User: The target is an anti-sigma factor antagonist from unclassified Streptomyces, and the sequence may be one domain of it.
Target sequence: MTSRPSAPKRLTTASRLIGQVTVLALTGAIDHDSVGHFAQGLAAIQGPAPKRIVVDFTQVTFMDSTGINVLVSTYRALQGSDGWIRVAGAAEGVLRVIQIVGVDTVIPCYSALEQALEA
Starting binder, a minibinder: HLSKEEIRFYETKAIPIMAAAHRLAKAKGVSKDRYLEILEDVDNEASKILERGKGEEFLRALKERLEEGIN

Computed backbone of the complex, before any changes:
Amino acid sequence: MTSRPSAPKRLTTASRLIGQVTVLALTGAIDHDSVGHFAQGLAAIQGPAPKRIVVDFTQVTFMDSTGINVLVSTYRALQGSDGWIRVAGAAEGVLRVIQIVGVDTVIPCYSALEQALEA
Amino acid sequence: HLSKEEIRFYETKAIPIMAAAHRLAKAKGVSKDRYLEILEDVDNEASKILERGKGEEFLRALKERLEEGIN
């Protein structure tokens, strides 16, 4: 009841299954404090291999290098299977971070969730 | 666990250093997959690297690992 479990952590996650694809929707900022919630959301994805994941960045306000590391680790964990990970809806600033580091060369980025699902 | 200075490094300096490493990997002909493997490996060692030095040590570790992957 008190504010001692204070404001929610700076990031929340929610997943849902659309067809054979899990959509992990992120809300808030991804940084060293919150990146564990991002990683936990990915780790909690259930279902048979191969895993197919769209990370919905539509509500992501900021991301530093810790978020890049989670994306890279997830991509590499899916190599060797027919699974994949895609990014949807990243705003210009966040998308620039993904692009300048080169992660978009192996994790496709789409402007909208529907595009990532249909690709 | 990262110190506050290490956290500040990740929040403010790491992205430019990773961007420079990406450009170096392209110039050296390192494949995209190999570059990401090296980036992940250095990140997993980041606390050790940052404890001994600043962002220059992180960039040096990335450069050394990229050159090892080429040679």
Every structure and binding effect here is estimated from models, and no experiment has tested any of them. The starting design is the first reference, and a variant takes over that role only if it is predicted to bind better. The first mutation is I7R. Ile7 sits in helix 1 of the binder and packs against the target's His32. True or false: the I7R variant is predicted to bind the target less tightly than the reference does.

Reply: False; predicted binding is roughly equal, so the reference stays as it is. In the model, Arg7 gives up the packing on His32 and forms a salt bridge with the target's Asp33. Elsewhere, the binder's Tyr10 now packs on Thr66, and the binder's own Asp33 hydrogen-bonds to Gln79. A likely reading is that the new charge pairing makes up for the lost greasy contact.

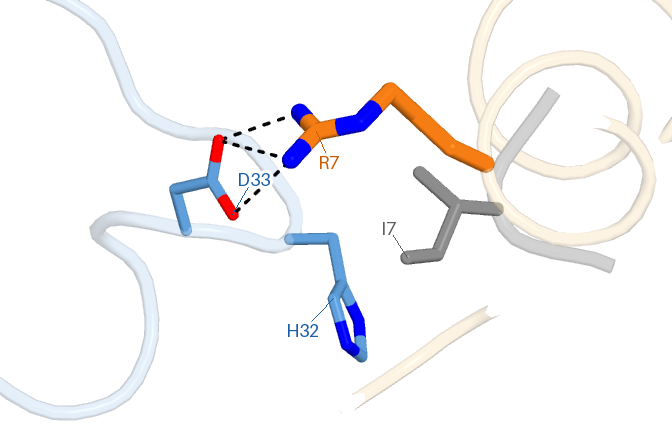
I7R, with the old side chain in gray, the new one in orange, and the target's His32 and Asp33 in blue. These views use one predicted model apiece and draw its polar contacts as dashes; the description keeps to bonds found in a majority of the models.

User: Next is E37W, in helix 2. Glu37 packs on the target's Arg76 and forms a salt bridge with it. Would ordering E37W give me a better binder than I have now?

Reply: No, a worse binder, according to the prediction. The starting design remains the reference. The model gives no reliable placement for Trp37, so its contacts can't be read. The probable cost is the negative charge: Trp is large and aromatic, but it can't form a salt bridge with Arg76.

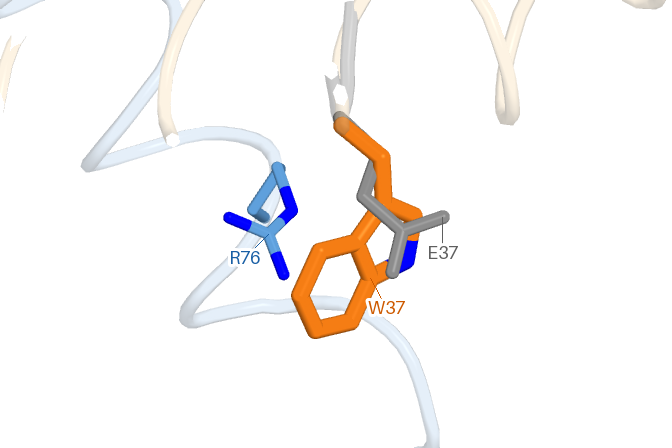
E37W beside the target's Arg76.

User: Back in helix 1, His22 packs on the target's Val101 and Gly102, and the mutation is H22L. I was wondering whether you might tell me if it is expected to make this a weaker binder.

Reply: Yes, a much weaker binder by prediction, and the reference is unchanged. Leu22 has no confidently modelled position. Leu is greasy enough for Val101, but it lacks both the aromatic ring and the polar character of His. Losing one or both may be what hurts.

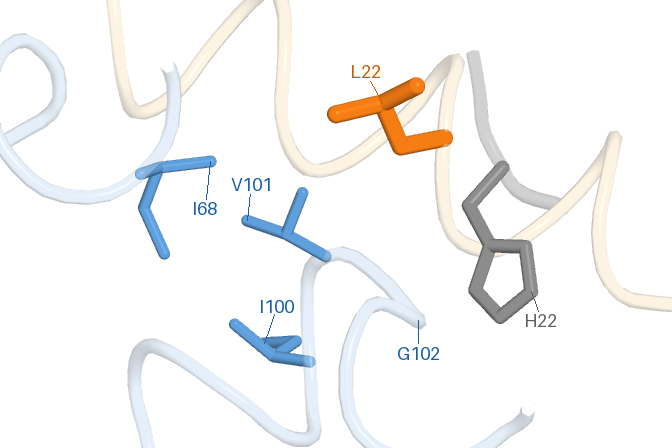
H22L, laid onto the earlier design's pose, near the target's Ile68, Ile100, Val101 and Gly102.

User: Now E40A, in helix 2. Glu40 hydrogen-bonds to the target's Ser73, packs on Ser73 and Arg76, and forms a salt bridge with Arg76. True or false: the E40A variant is predicted to bind less tightly than the reference.

Reply: True, it is predicted to bind less tightly, so the mutation is dropped. The interface around Ala40 isn't modelled with confidence. Still, Ala's short, uncharged side chain can't replace either the hydrogen bond or the salt bridge, which probably accounts for the loss.

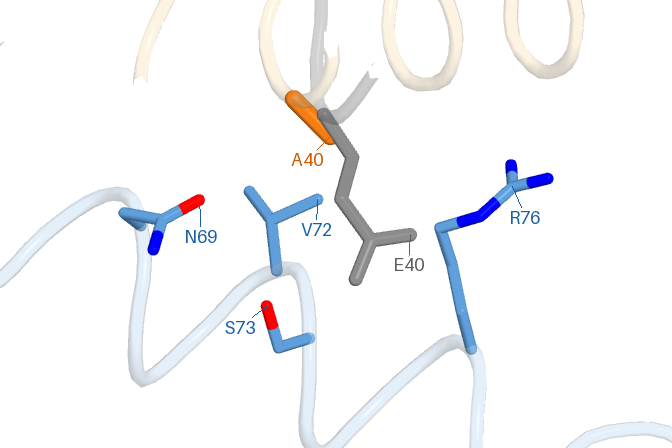
E40A near the target's Asn69, Val72, Ser73 and Arg76.

User: Lys32, at the other side of helix 2, packs on the target's Thr105. Would ordering K32D give me a better binder than I have now?

Reply: No, the prediction is a worse binder, and the reference holds. The model is too unsure of Asp32 to show what it touches. Asp is shorter than Lys and carries the opposite charge. The shorter chain has less to lay against Thr105, which may explain the result.

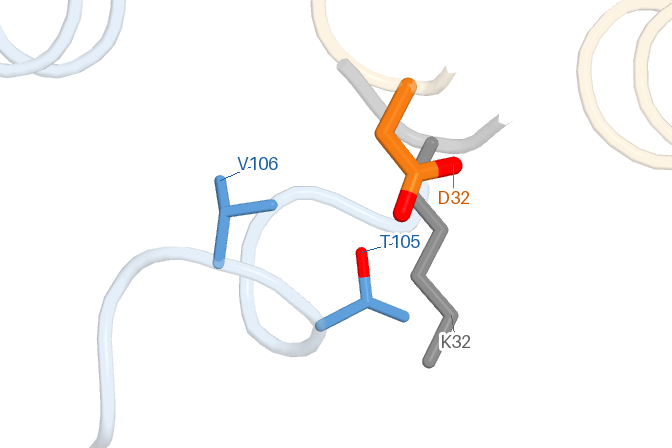
K32D near the target's Thr105 and Val106.

User: Position 7 again, this time with I7F. In the reference, Ile7 still packs on the target's His32. I was wondering whether you might tell me if this change is expected to weaken the binder.

Reply: Yes, a weaker binder is predicted, and Ile7 stays. No dependable contacts can be read for Phe7. Phe brings a bulky ring, and unlike Arg at this position it has no charge to pair with Asp33. The extra bulk may simply not be repaid here.

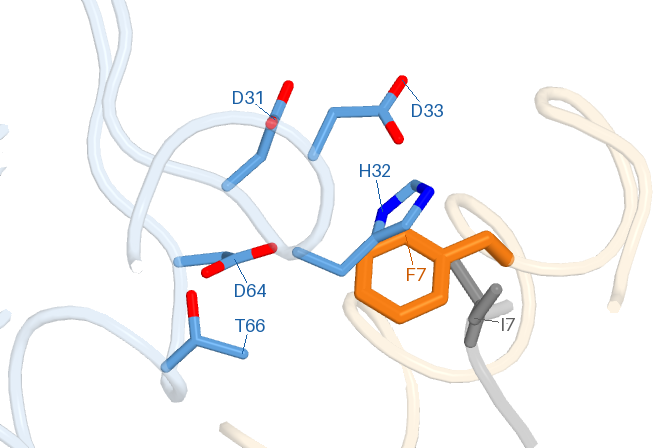
I7F, laid onto the earlier design's pose, near the target's Asp31, His32, Asp33, Asp64 and Thr66.

User: The next mutation is L36F, in helix 2. Leu36 packs on the target's Val72, Tyr75 and Val106. True or false: the L36F variant is predicted to bind less tightly than the reference.

Reply: False; it is predicted to bind more tightly, and L36F becomes the new reference. Phe36 packs on Val72, Gly102, Val103 and Val106, though no longer on Tyr75. The Tyr10 contact with Thr66 and the Asp33 bond to Gln79 appear here too, but they also came with I7R, which brought no predicted gain. The larger greasy ring among the valines is the likelier source.

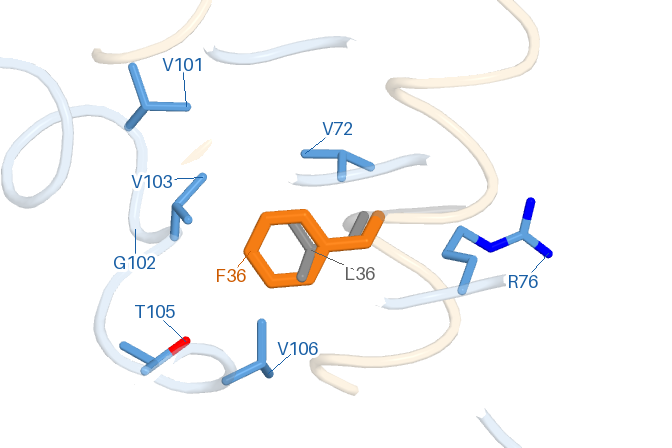
L36F near the target's Val72, Arg76, Val101, Gly102, Val103, Thr105 and Val106.

User: With Phe36 now in the reference, the mutation is L39Y. Leu39, also in helix 2, makes only a slight contact with the target's Val101. Would ordering L39Y give me a better binder than I have now?

Reply: No, a far worse binder is predicted, so Leu39 is kept. Tyr39 has no trustworthy modelled pose. So slight a contact doesn't explain so large a drop. Tyr is both bigger and more polar than Leu, and either property could be the trouble.

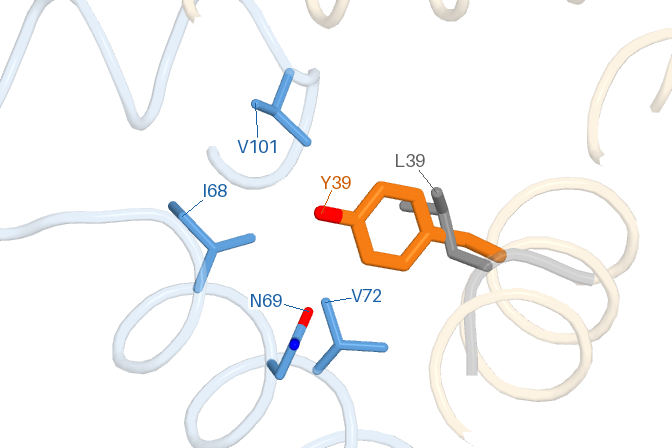
L39Y near the target's Ile68, Asn69, Val72 and Val101.

User: Now F36R, at the position that just changed. Phe36 packs on the target's Val72, Gly102, Val103 and Val106. I was wondering whether you might tell me if Arg is expected to make this a weaker binder.

Reply: Yes, a much weaker one by prediction, and Phe36 stays in the reference. The model doesn't place Arg36 confidently. The surroundings suggest why: a positive charge is poorly suited to a patch built mostly from valines.

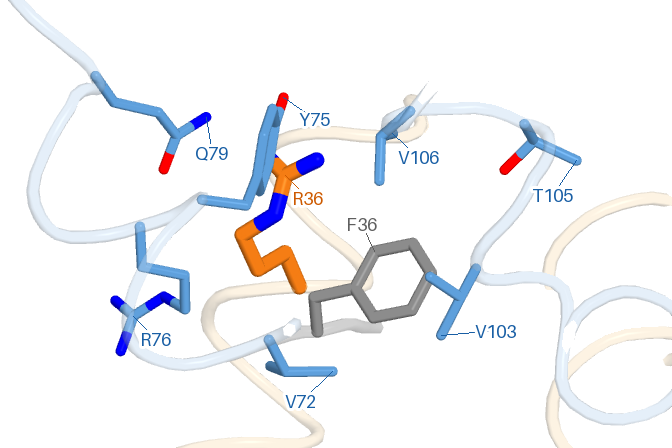
F36R, laid onto the earlier design's pose, near the target's Val72, Tyr75, Arg76, Gln79, Val103, Thr105 and Val106.

User: Next is Y10L, in helix 1. In the reference, Tyr10 packs on the target's Thr66, and its backbone hydrogen-bonds to Ser65. True or false: the Y10L variant is predicted to bind less tightly than the reference.

Reply: True, and by a wide margin in the prediction, so Tyr10 remains. What Leu10 touches can't be read with any confidence. Leu has neither the ring nor the hydroxyl of Tyr, and the loss of either could contribute.

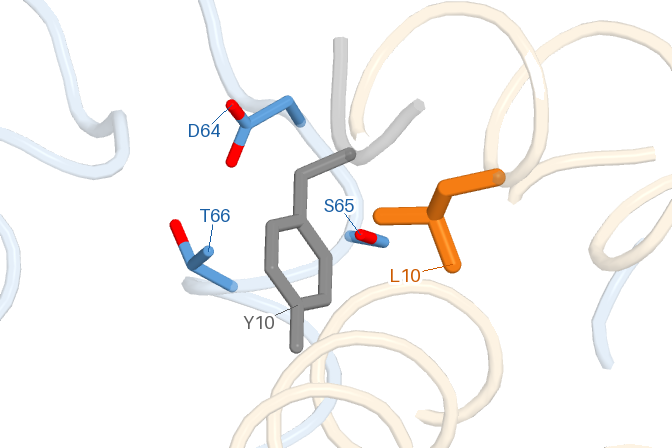
Y10L, laid onto the earlier design's pose, near the target's Asp64, Ser65 and Thr66.

User: Ile15, further along helix 1, packs on the target's Ser65, Val97, Ile100 and Val101. Would ordering I15L give me a better binder than I have now?

Reply: No, a worse binder, the models suggest, and the reference doesn't change. Leu15 lacks a confident placement. Ile and Leu are equally greasy and have the same number of atoms but branch at different points, so the shape of the side chain probably matters here.

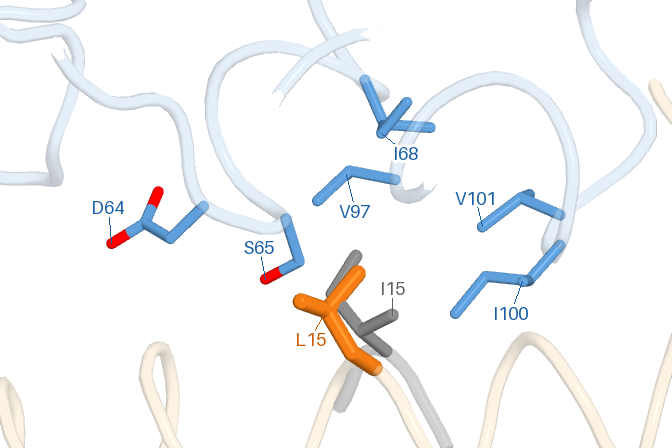
I15L near the target's Asp64, Ser65, Ile68, Val97, Ile100 and Val101.

User: Then A19W, one of the largest size changes possible. Ala19 is in helix 1 and packs on the target's Ile100. I was wondering whether you might tell me if this is expected to weaken the binder.

Reply: Yes, a far weaker binder is predicted, and Ala19 is kept. There is no dependable pose for Trp19. The simplest inference is size: a small residue fits against Ile100 where a large double ring probably doesn't.

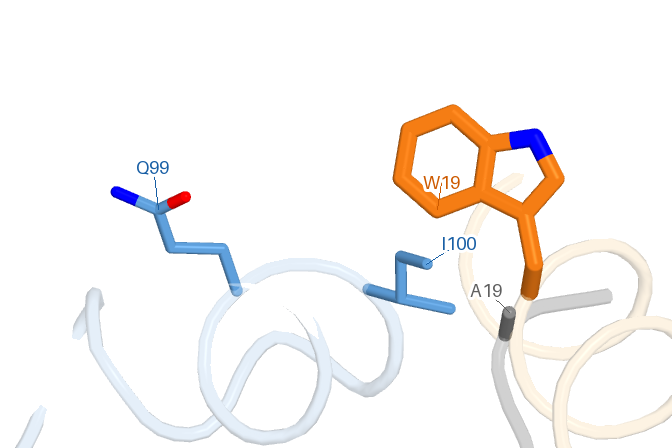
A19W near the target's Gln99 and Ile100.

User: Back to position 36 for F36Y, which adds only a hydroxyl to the ring. Phe36 packs on the target's Val72, Gly102, Val103 and Val106. True or false: the F36Y variant is predicted to bind less tightly than the reference.

Reply: True, it is predicted to bind far less tightly, so Phe36 stays. Tyr36 isn't confidently placed either. Since the ring itself is retained, the added polar group is the likely problem in such greasy surroundings.

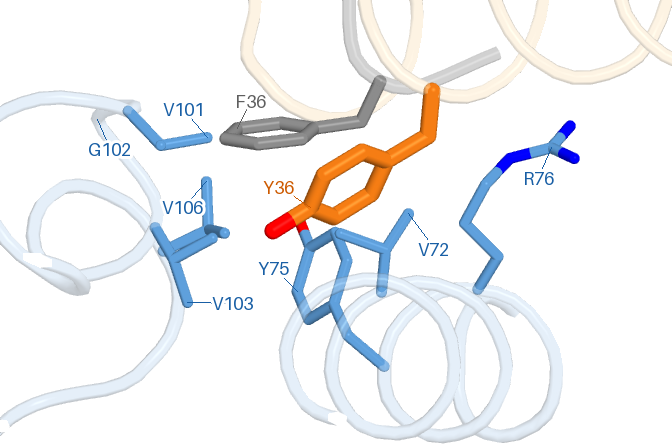
F36Y, laid onto the earlier design's pose, near the target's Val72, Tyr75, Arg76, Val101, Gly102, Val103 and Val106.

User: Y10F is the reverse exchange, removing a hydroxyl. Tyr10 packs on the target's Thr66, and its backbone hydrogen-bonds to Ser65. Would ordering Y10F give me a better binder than I have now?

Reply: No, a worse binder by prediction, so the reference keeps Tyr10. Phe10 still packs on Thr66, but the backbone hydrogen bond to Ser65 is gone. Losing that bond fits the result, though the missing side-chain hydroxyl doesn't directly explain why a backbone contact should go.

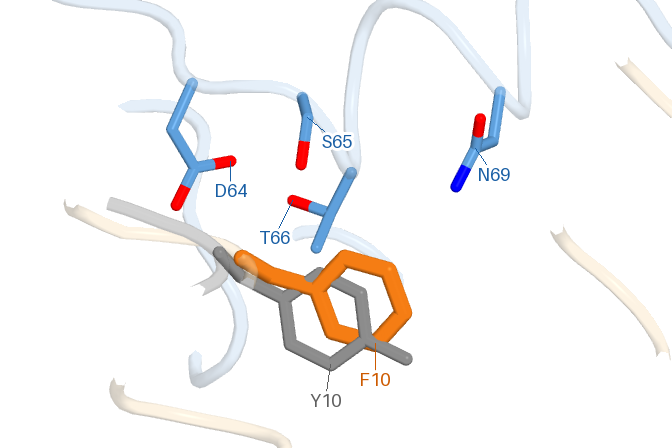
Y10F near the target's Asp64, Ser65, Thr66 and Asn69.

User: Position 22 returns with H22Y. His22 packs on the target's Val101 and Gly102. I was wondering whether you might tell me if Tyr is expected to make this a weaker binder.

Reply: Not weaker; much stronger, in fact, by prediction. H22Y joins L36F in the new reference. Tyr22 packs on the same two residues. Elsewhere, Lys4 gains packing and a salt bridge with the target's Asp33, while Arg8 comes near the like-charged Arg10. Tyr10 loses both its contacts, and Ile15 no longer touches Val101. With gains and losses mixed, the contacts don't fully explain the size of the effect, but a larger aromatic ring that keeps some polarity seems to suit this spot.

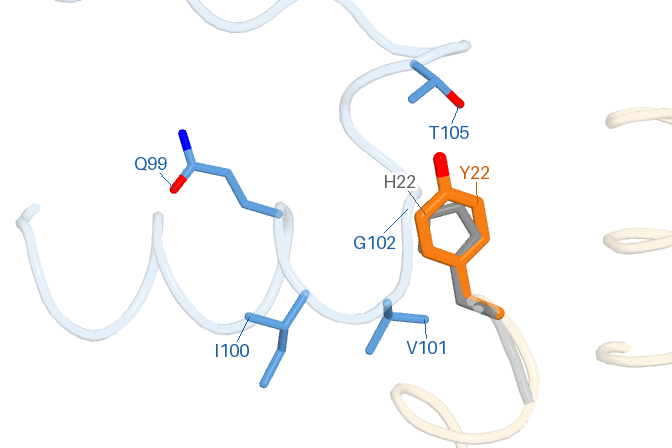
H22Y near the target's Gln99, Ile100, Val101, Gly102 and Thr105.

User: The last mutation is K32Y, made on the reference with Phe36 and Tyr22. Lys32 packs on the target's Thr105 and Val106. True or false: the K32Y variant is predicted to bind less tightly than the reference.

Reply: True, far less tightly by prediction, and Lys32 stays. Tyr32 still packs on Thr105 but not on Val106. Glu11 also loses its backbone-to-backbone hydrogen bond with Ser65, and Asn44 its hydrogen bond to Asn69; Arg8 is no longer close to Arg10. The rigid ring may suit this site less well than the long, flexible Lys chain.

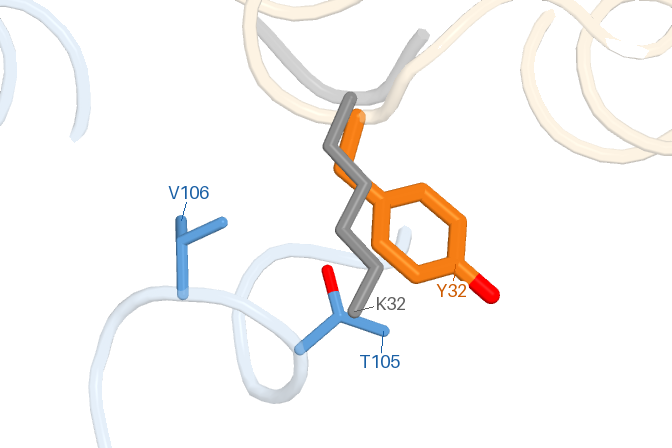
K32Y near the target's Thr105 and Val106.

User: So which design comes out on top?

Reply: The one carrying L36F and H22Y together, which is predicted to bind far better than the starting design.
Final binder: HLSKEEIRFYETKAIPIMAAAYRLAKAKGVSKDRYFEILEDVDNEASKILERGKGEEFLRALKERLEEGIN

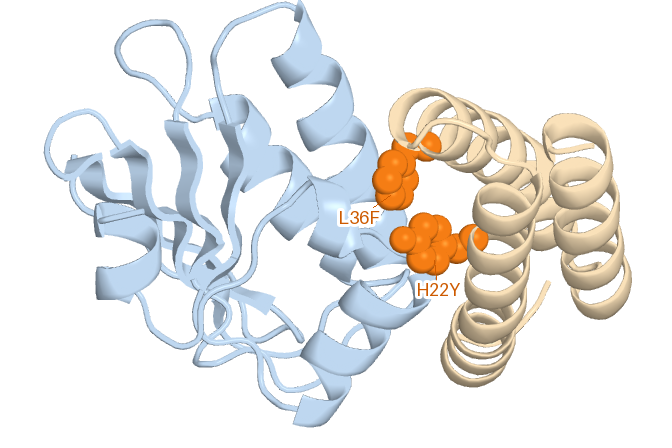
The whole final complex, with the target in pale blue, the binder in pale orange, and the side chains that differ from the start as orange spheres.

User: What does this target want from a binder, then?

Reply: The predictions favor two binder helices with a greasy center and charged or polar contacts around it. At position 36, among the target's Val72, Val103 and Val106, they favor Phe: Leu is weaker, and both Arg and Tyr are much worse, so avoid polar groups there. At position 22, against Val101 and Gly102, they favor Tyr over His, and Leu does badly.

Shape and size seem to matter at the other greasy positions. Ile15 is preferred to Leu, Ala19 should not become Trp, and Leu39 should not become Tyr, though that last contact is too slight to say why.

In helix 2, keep acids facing Arg76. Glu40 also bonds to Ser73, and replacing either Glu40 or Glu37 is predicted to cost binding. In the final model Glu37 only packs on Arg76, so its salt bridge may matter less there. Lys32 suits Thr105 and Val106 better than Asp or Tyr. Asp33, Tyr35, Asp43 and Asn44 also make hydrogen bonds in the final model, but no mutation tests them.

In helix 1, the target's Asp31 and Asp33 offer partners for positive charge, and Arg8 and Lys4 use them in the final model. Position 7 accepts Ile or Arg about equally, but not Phe. Tyr10 is better kept than changed to Leu or Phe, with a caveat: those variants came before H22Y, and the final model no longer shows Tyr10's contacts, so its role there is uncertain.